The target was a SipL SPOCS domain-containing protein from Sulfobacillus acidophilus. Its binding site lay mainly on β-strands and adjoining loops, where a hydrophobic patch was bordered by acidic side chains.

Target sequence: MSTGEETCQELCTAISTVITALIDADGVCDYPVSDIPIHDVVVTGCAIASVRTFRVSDDTILVTVEAVVEFNFNAIQPDGNAVTQHAECGTTIEFLLNLLPPLTFFDQPCTPELECQAVYAGFDPQIGAEEFIVTVTGTVSCPACESAVVNVKLCPVSSES

Starting minibinder, 90 residues: FNEVLRELLELIEANVKPYAPGGVNKEDFKEVVRRFMRMLKRAKERGDRERLEETYDRLVRFLQRQVNAGQVSQDVVDEVLDKVEDYLNQ

All structures and binding effects described here were computed rather than measured.

In the starting model, binder helix 2 laid Asp28, Glu31, Val32, Arg35 and Phe36 over target Val119, Ala121 and Ile133, while its Arg38 and Arg42 paired with target Asp24 and Asp26. On helix 3, Arg58, Arg61 and Arg65 met the target's Asp30, Asp124 and Glu131. Each candidate was made from the running best, initially this design, and compared with it.

## Candidate 1: D28E/R58K

With D28E/R58K, the binder was predicted to hold the target far more loosely. Binder Asp28 had rested against target Val119, and Arg58 had formed salt bridges with target Asp30 and Glu131. Both swaps preserved charge, yet no reliable complex emerged, suggesting that side-chain shape mattered at one or both positions.

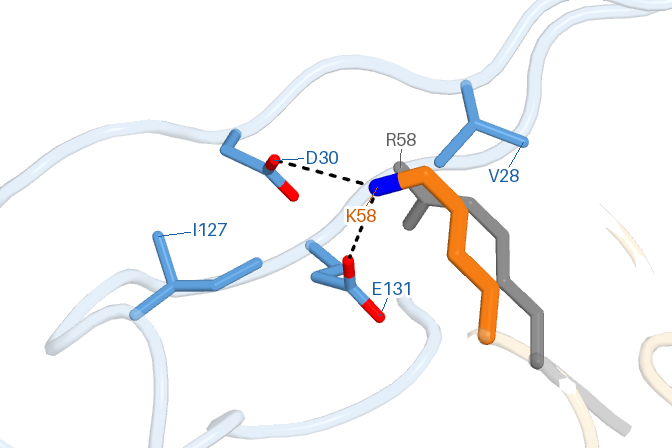
R58K is shown near target Val28, Asp30 and Glu131, with the old side chain gray, the new one orange and target residues blue. These views use one predicted model apiece and draw its polar contacts as dashes; the text counts only contacts that most of the models share.

## Candidate 2: R35V/R65A

The R35V/R65A variant, modelled with the target, was seemingly a much weaker binder. Binder Arg35 had hydrogen-bonded to target Gln117 and Thr135, and Arg65 to the target backbone at Ala121 and Phe123. Small nonpolar side chains cannot supply such bonds, which may explain why the binder could not be placed with confidence.

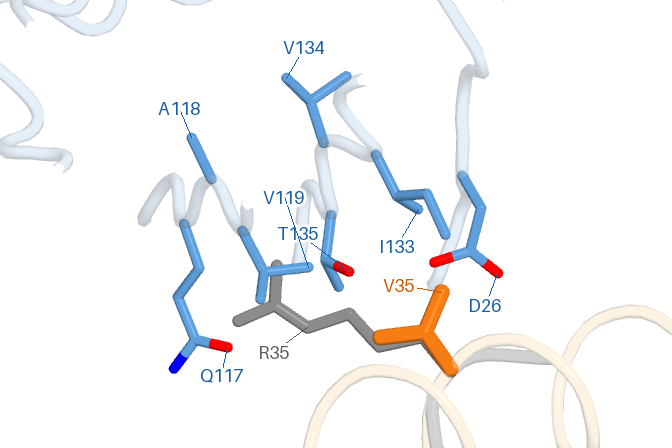
R35V is shown near target Gln117, Val119, Ile133 and Thr135.

## Candidate 3: E31R/R58H/R61E

On this prediction, E31R/R58H/R61E made binding far weaker, and the binding mode was uncertain. Binder Glu31 had touched target Val119, while both arginines had paired with target carboxylates. Histidine is shorter and mostly neutral, and a glutamate at 61 might have repelled target Asp124.

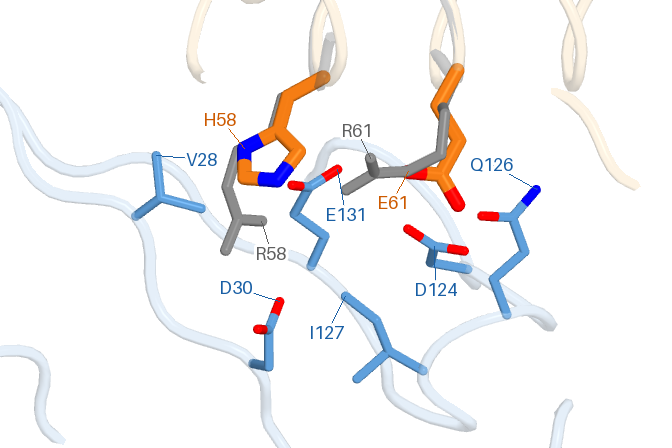
R58H and R61E are overlaid on the earlier pose, near target Asp30, Asp124, Gln126 and Glu131.

## Candidate 4: R42K/R65Y

Following R42K/R65Y, the binder was expected to bind more weakly. Binder Lys42 retained the salt bridges to target Asp24 and Asp26. Binder Tyr65 lay against target Phe123 and Pro125 and hydrogen-bonded to target Asp35, but gave up arginine's backbone bonds and its pairing with target Asp124 and Glu131. Those losses may have contributed, although neither swap was tested alone.

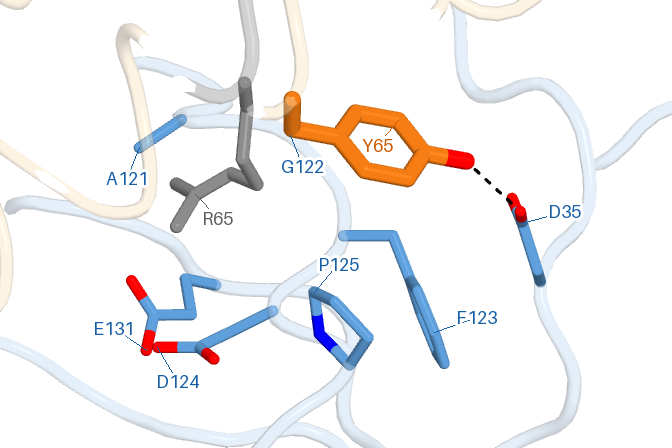
R65Y is shown near target Asp35, Phe123, Asp124, Pro125 and Glu131.

## Candidate 5: R35E/R42Y

For R35E/R42Y, the modelled interface bound worse. Binder Glu35 still hydrogen-bonded to target Thr135 but brought a negative charge close to target Asp26, and binder Tyr42 found no lasting partner. This acidic edge seemingly suited the two positive charges better.

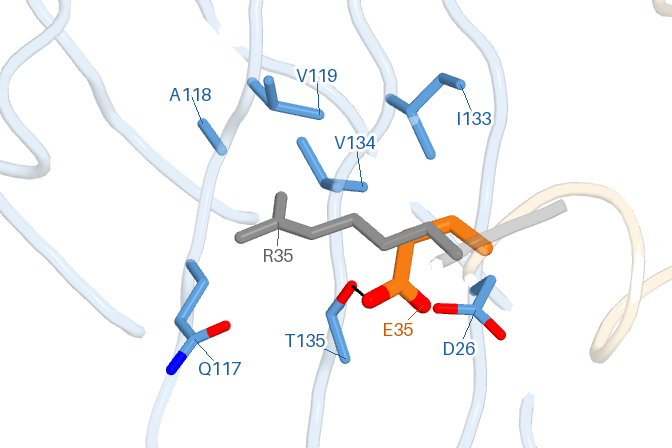
R35E is shown near target Asp26, Ile133 and Thr135.

## Candidate 6: R38W/E45D

The R38W/E45D variant was predicted to show stronger binding than the running best. Binder Trp38 only grazed target Asp26, and position 45 made no lasting contact before or after. Binder Arg35, however, left target Gln117 and Val119 and took over Arg38's salt bridges to target Asp24 and Asp26, while binder Met39 reached target Ile133. The benefit may therefore have been indirect. Both swaps were carried forward.

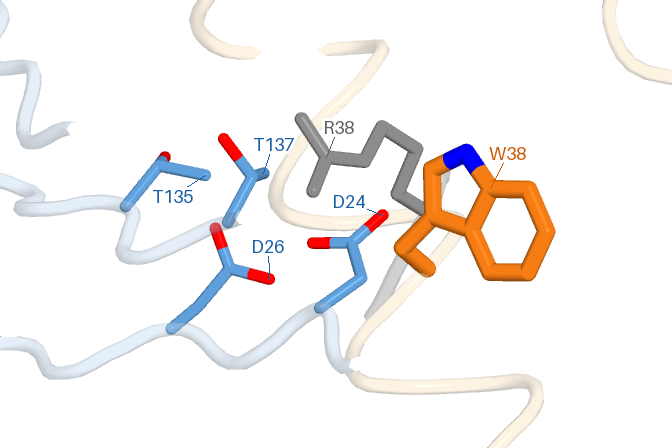
R38W is shown near target Asp24, Asp26, Thr135 and Thr137.

## Candidate 7: E31D/F36P

With E31D/F36P, computed binding was far looser, and no dependable pose was found. Binder Glu31 and Phe36 had covered target Val119 and Ile133, respectively. Aspartate has less reach, while proline removed the aromatic ring and probably disturbed helix 2.

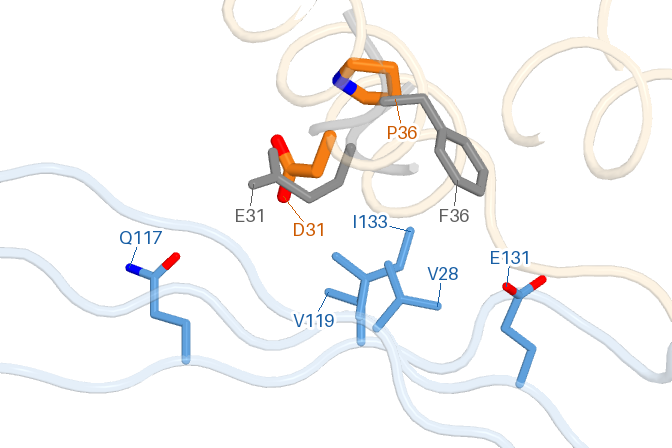
F36P and E31D are shown near target Val28, Val119 and Ile133.

## Candidate 8: D28W/R61Y/R65Y

Modelled in complex, D28W/R61Y/R65Y appeared to be a much weaker binder, with no well-defined placement. Tyrosines could not reproduce the salt bridges from binder Arg61 and Arg65 to target Asp124, and tryptophan may have been too bulky beside target Val119.

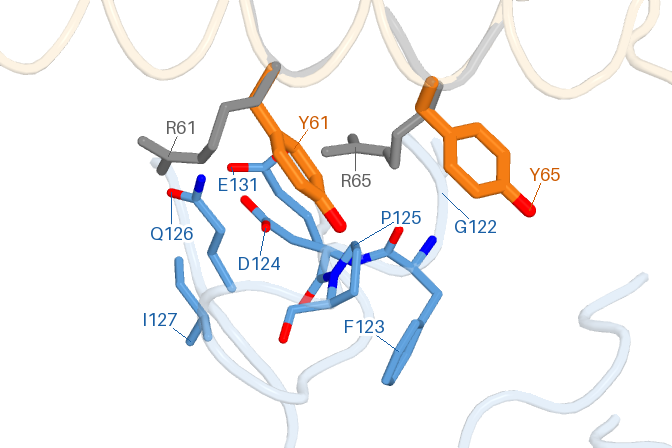
R65Y and R61Y are overlaid on the earlier pose, near target Phe123, Asp124, Gln126 and Glu131.

## Candidate 9: F36Y/R42F/F62I

According to the prediction, F36Y/R42F/F62I weakened binding greatly. Binder Tyr36 stayed on target Ile133 and added a hydrogen bond to target Glu131, but binder Phe42 lost the hold on target Asp24 and Asp26. Binder Ile62 touched target Glu131 instead of Ala121, and binder Arg65 lost its salt bridge to target Asp124. The new bond apparently could not offset these changes.

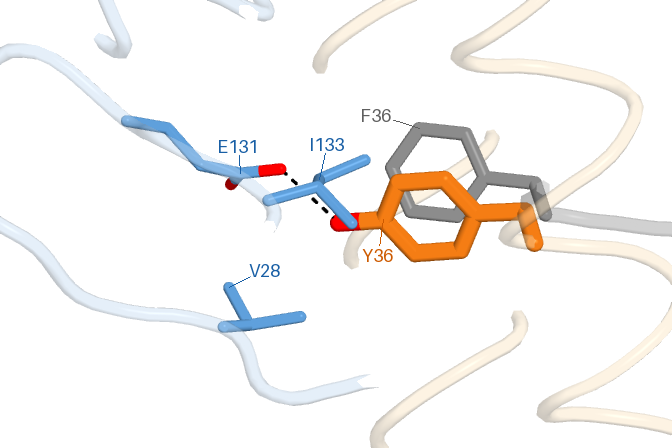
F36Y is shown near target Val28, Glu131 and Ile133.

## Candidate 10: E31L/F36Y/R58M

Following E31L/F36Y/R58M, the binder was computed to bind far more weakly. Binder Leu31 and Tyr36 preserved the packing on target Val119 and Ile133. Binder Met58, however, made no persistent contact, and Met39 slipped off target Ile133. Losing the salt bridges to target Asp30 and Glu131 was plausibly part of the cost.

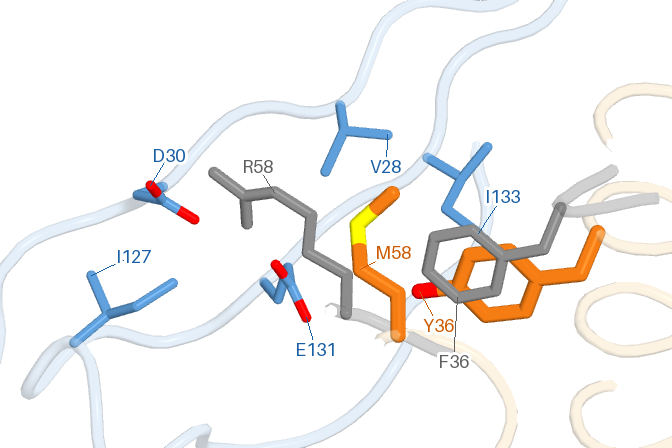
R58M and F36Y are shown near target Val28, Asp30, Glu131 and Ile133.

## Candidate 11: E31N/F62M

For E31N/F62M, the interface was predicted to bind much worse. Binder Glu31 had lain against target Val119, and Phe62 against target Ala121. A shorter amide and a flexible methionine may have covered these residues poorly, but without a trustworthy pose the cause remained unclear.

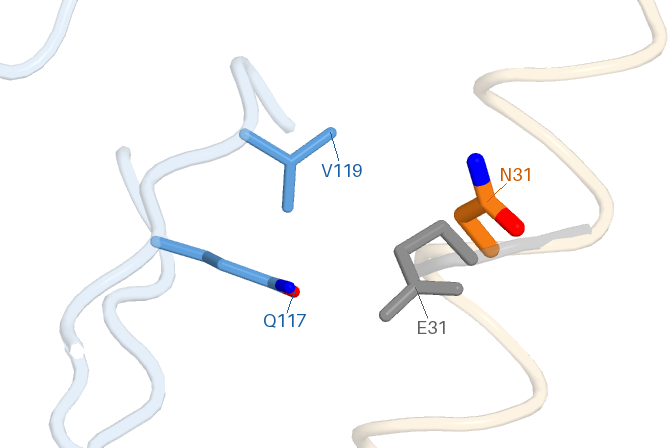
E31N is shown near target Gln117 and Val119.

## Candidate 12: Y19E/N25T/E31Q

The Y19E/N25T/E31Q variant was expected to bind more strongly than the running best. Binder Gln31 kept the contact with target Val119 and gained a hydrogen bond to target Gln117. Glutamine offers glutamate's length without its charge, which may suit an acidic surface. Binder loop positions 19 and 25 had no stable target contact before or after, but their contribution could not be excluded. All three swaps were carried forward.

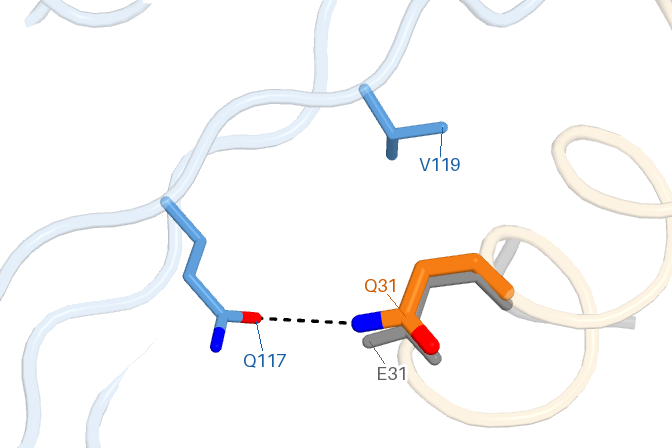
E31Q is shown near target Gln117 and Val119.

## Candidate 13: R42H/F62Q

With R42H/F62Q, the modelled binder held the target more loosely. Binder His42 kept the bond to the backbone of target Asp24 but lost the salt bridge to Asp26. Binder Gln62 hydrogen-bonded to target Gly122 and Glu131, while nearby Arg65 released the target backbone and gained a salt bridge to target Asp35. The new polar contacts seemingly did not repay those displaced.

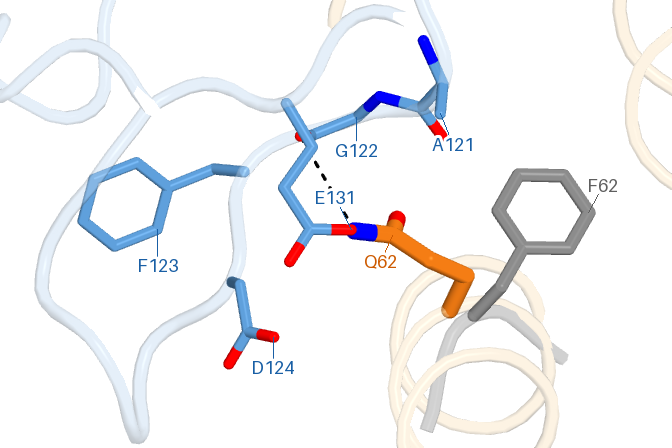
F62Q is shown near target Ala121, Gly122 and Glu131.

## Candidate 14: R35F/R58Y

The R35F/R58Y variant was modelled as a far weaker binder, without a convincing pose. Binder Arg35 had paired with target Asp24 and Asp26, and Arg58 with target Asp30 and Glu131. Neutral aromatic rings presumably could not satisfy either acidic cluster.

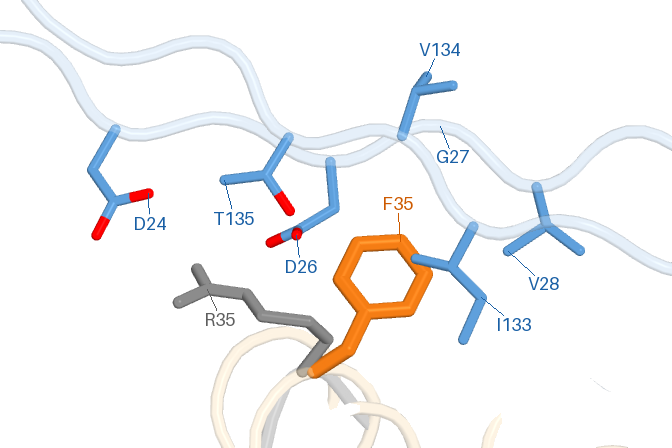
R35F is overlaid on the earlier pose, near target Asp24, Asp26, Ile133 and Thr135.

## Candidate 15: D28N/W38R

On this prediction, D28N/W38R made binding much weaker. Binder Asn28 added a bond to the backbone of target Tyr120. The restored Arg38 reclaimed target Asp24 and Asp26 from binder Arg35, which replaced binder Gln31 as the partner of target Gln117. This suggested competition between the arginines, although the contacts did not readily explain so large a decline.

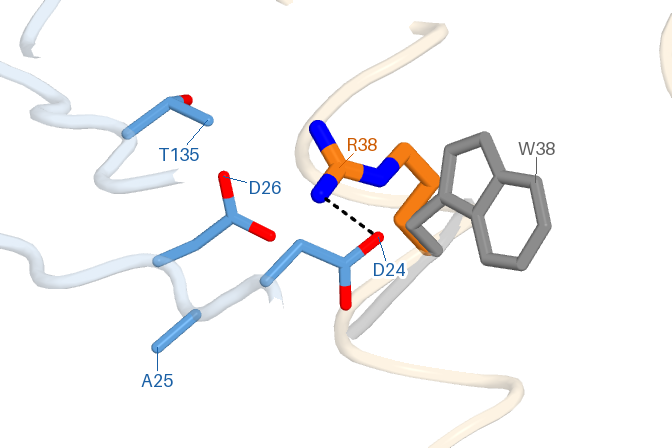
W38R is shown near target Asp24, Ala25, Asp26 and Thr135.

## Candidate 16: F36K/M39R

Following F36K/M39R, predicted binding was weaker. Binder Lys36 and Arg39 formed new salt bridges to target Glu131 and Asp26, respectively, but binder Val24 left target Tyr120 and binder Gln31 lost its bond to target Gln117. Placing charges against the target's hydrophobic Val28 and Ile133 may have cost more than the pairing returned.

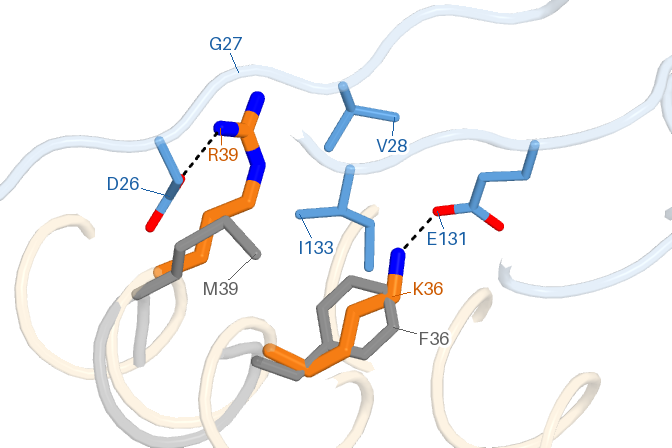
M39R and F36K are shown near target Asp26, Val28, Glu131 and Ile133.

## The resulting design

The overall best was candidate 12, which carried Y19E/N25T/E31Q/R38W/E45D. Its interface was confidently modelled, and it was predicted to bind far better than the starting design.

Final sequence: FNEVLRELLELIEANVKPEAPGGVTKEDFKQVVRRFMWMLKRAKDRGDRERLEETYDRLVRFLQRQVNAGQVSQDVVDEVLDKVEDYLNQ

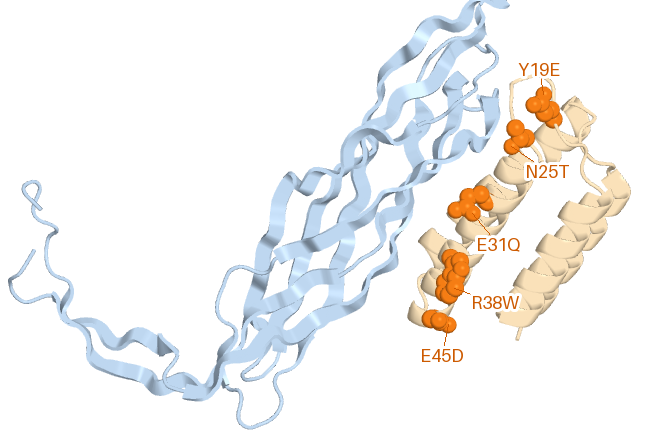
The final complex is shown with the target pale blue, the binder pale orange and the side chains that differ from the start as orange spheres.

The predictions favored a hydrophobic centre ringed by arginines, although every swap came with others, so individual preferences remained inferences. Binder Val32, Phe36, Met39 and Phe62 covered the patch formed by target Val28, Val119, Ala121 and Ile133. Around them, binder Arg35 and Arg42 engaged target Asp24 and Asp26, Arg58 bridged target Asp30 and Glu131, and Arg61 and Arg65 held the region around target Asp124, with Arg65 also bonding to the backbone. The favored binder kept aspartate at 28, with glutamine at 31 and tryptophan rather than a competing arginine at 38.

The predictions disfavored candidates that replaced any of the five retained interface arginines, even with lysine, or that put charge, added polarity or proline into the hydrophobic centre. An extra hydrogen bond or salt bridge was not in itself enough to improve predicted binding.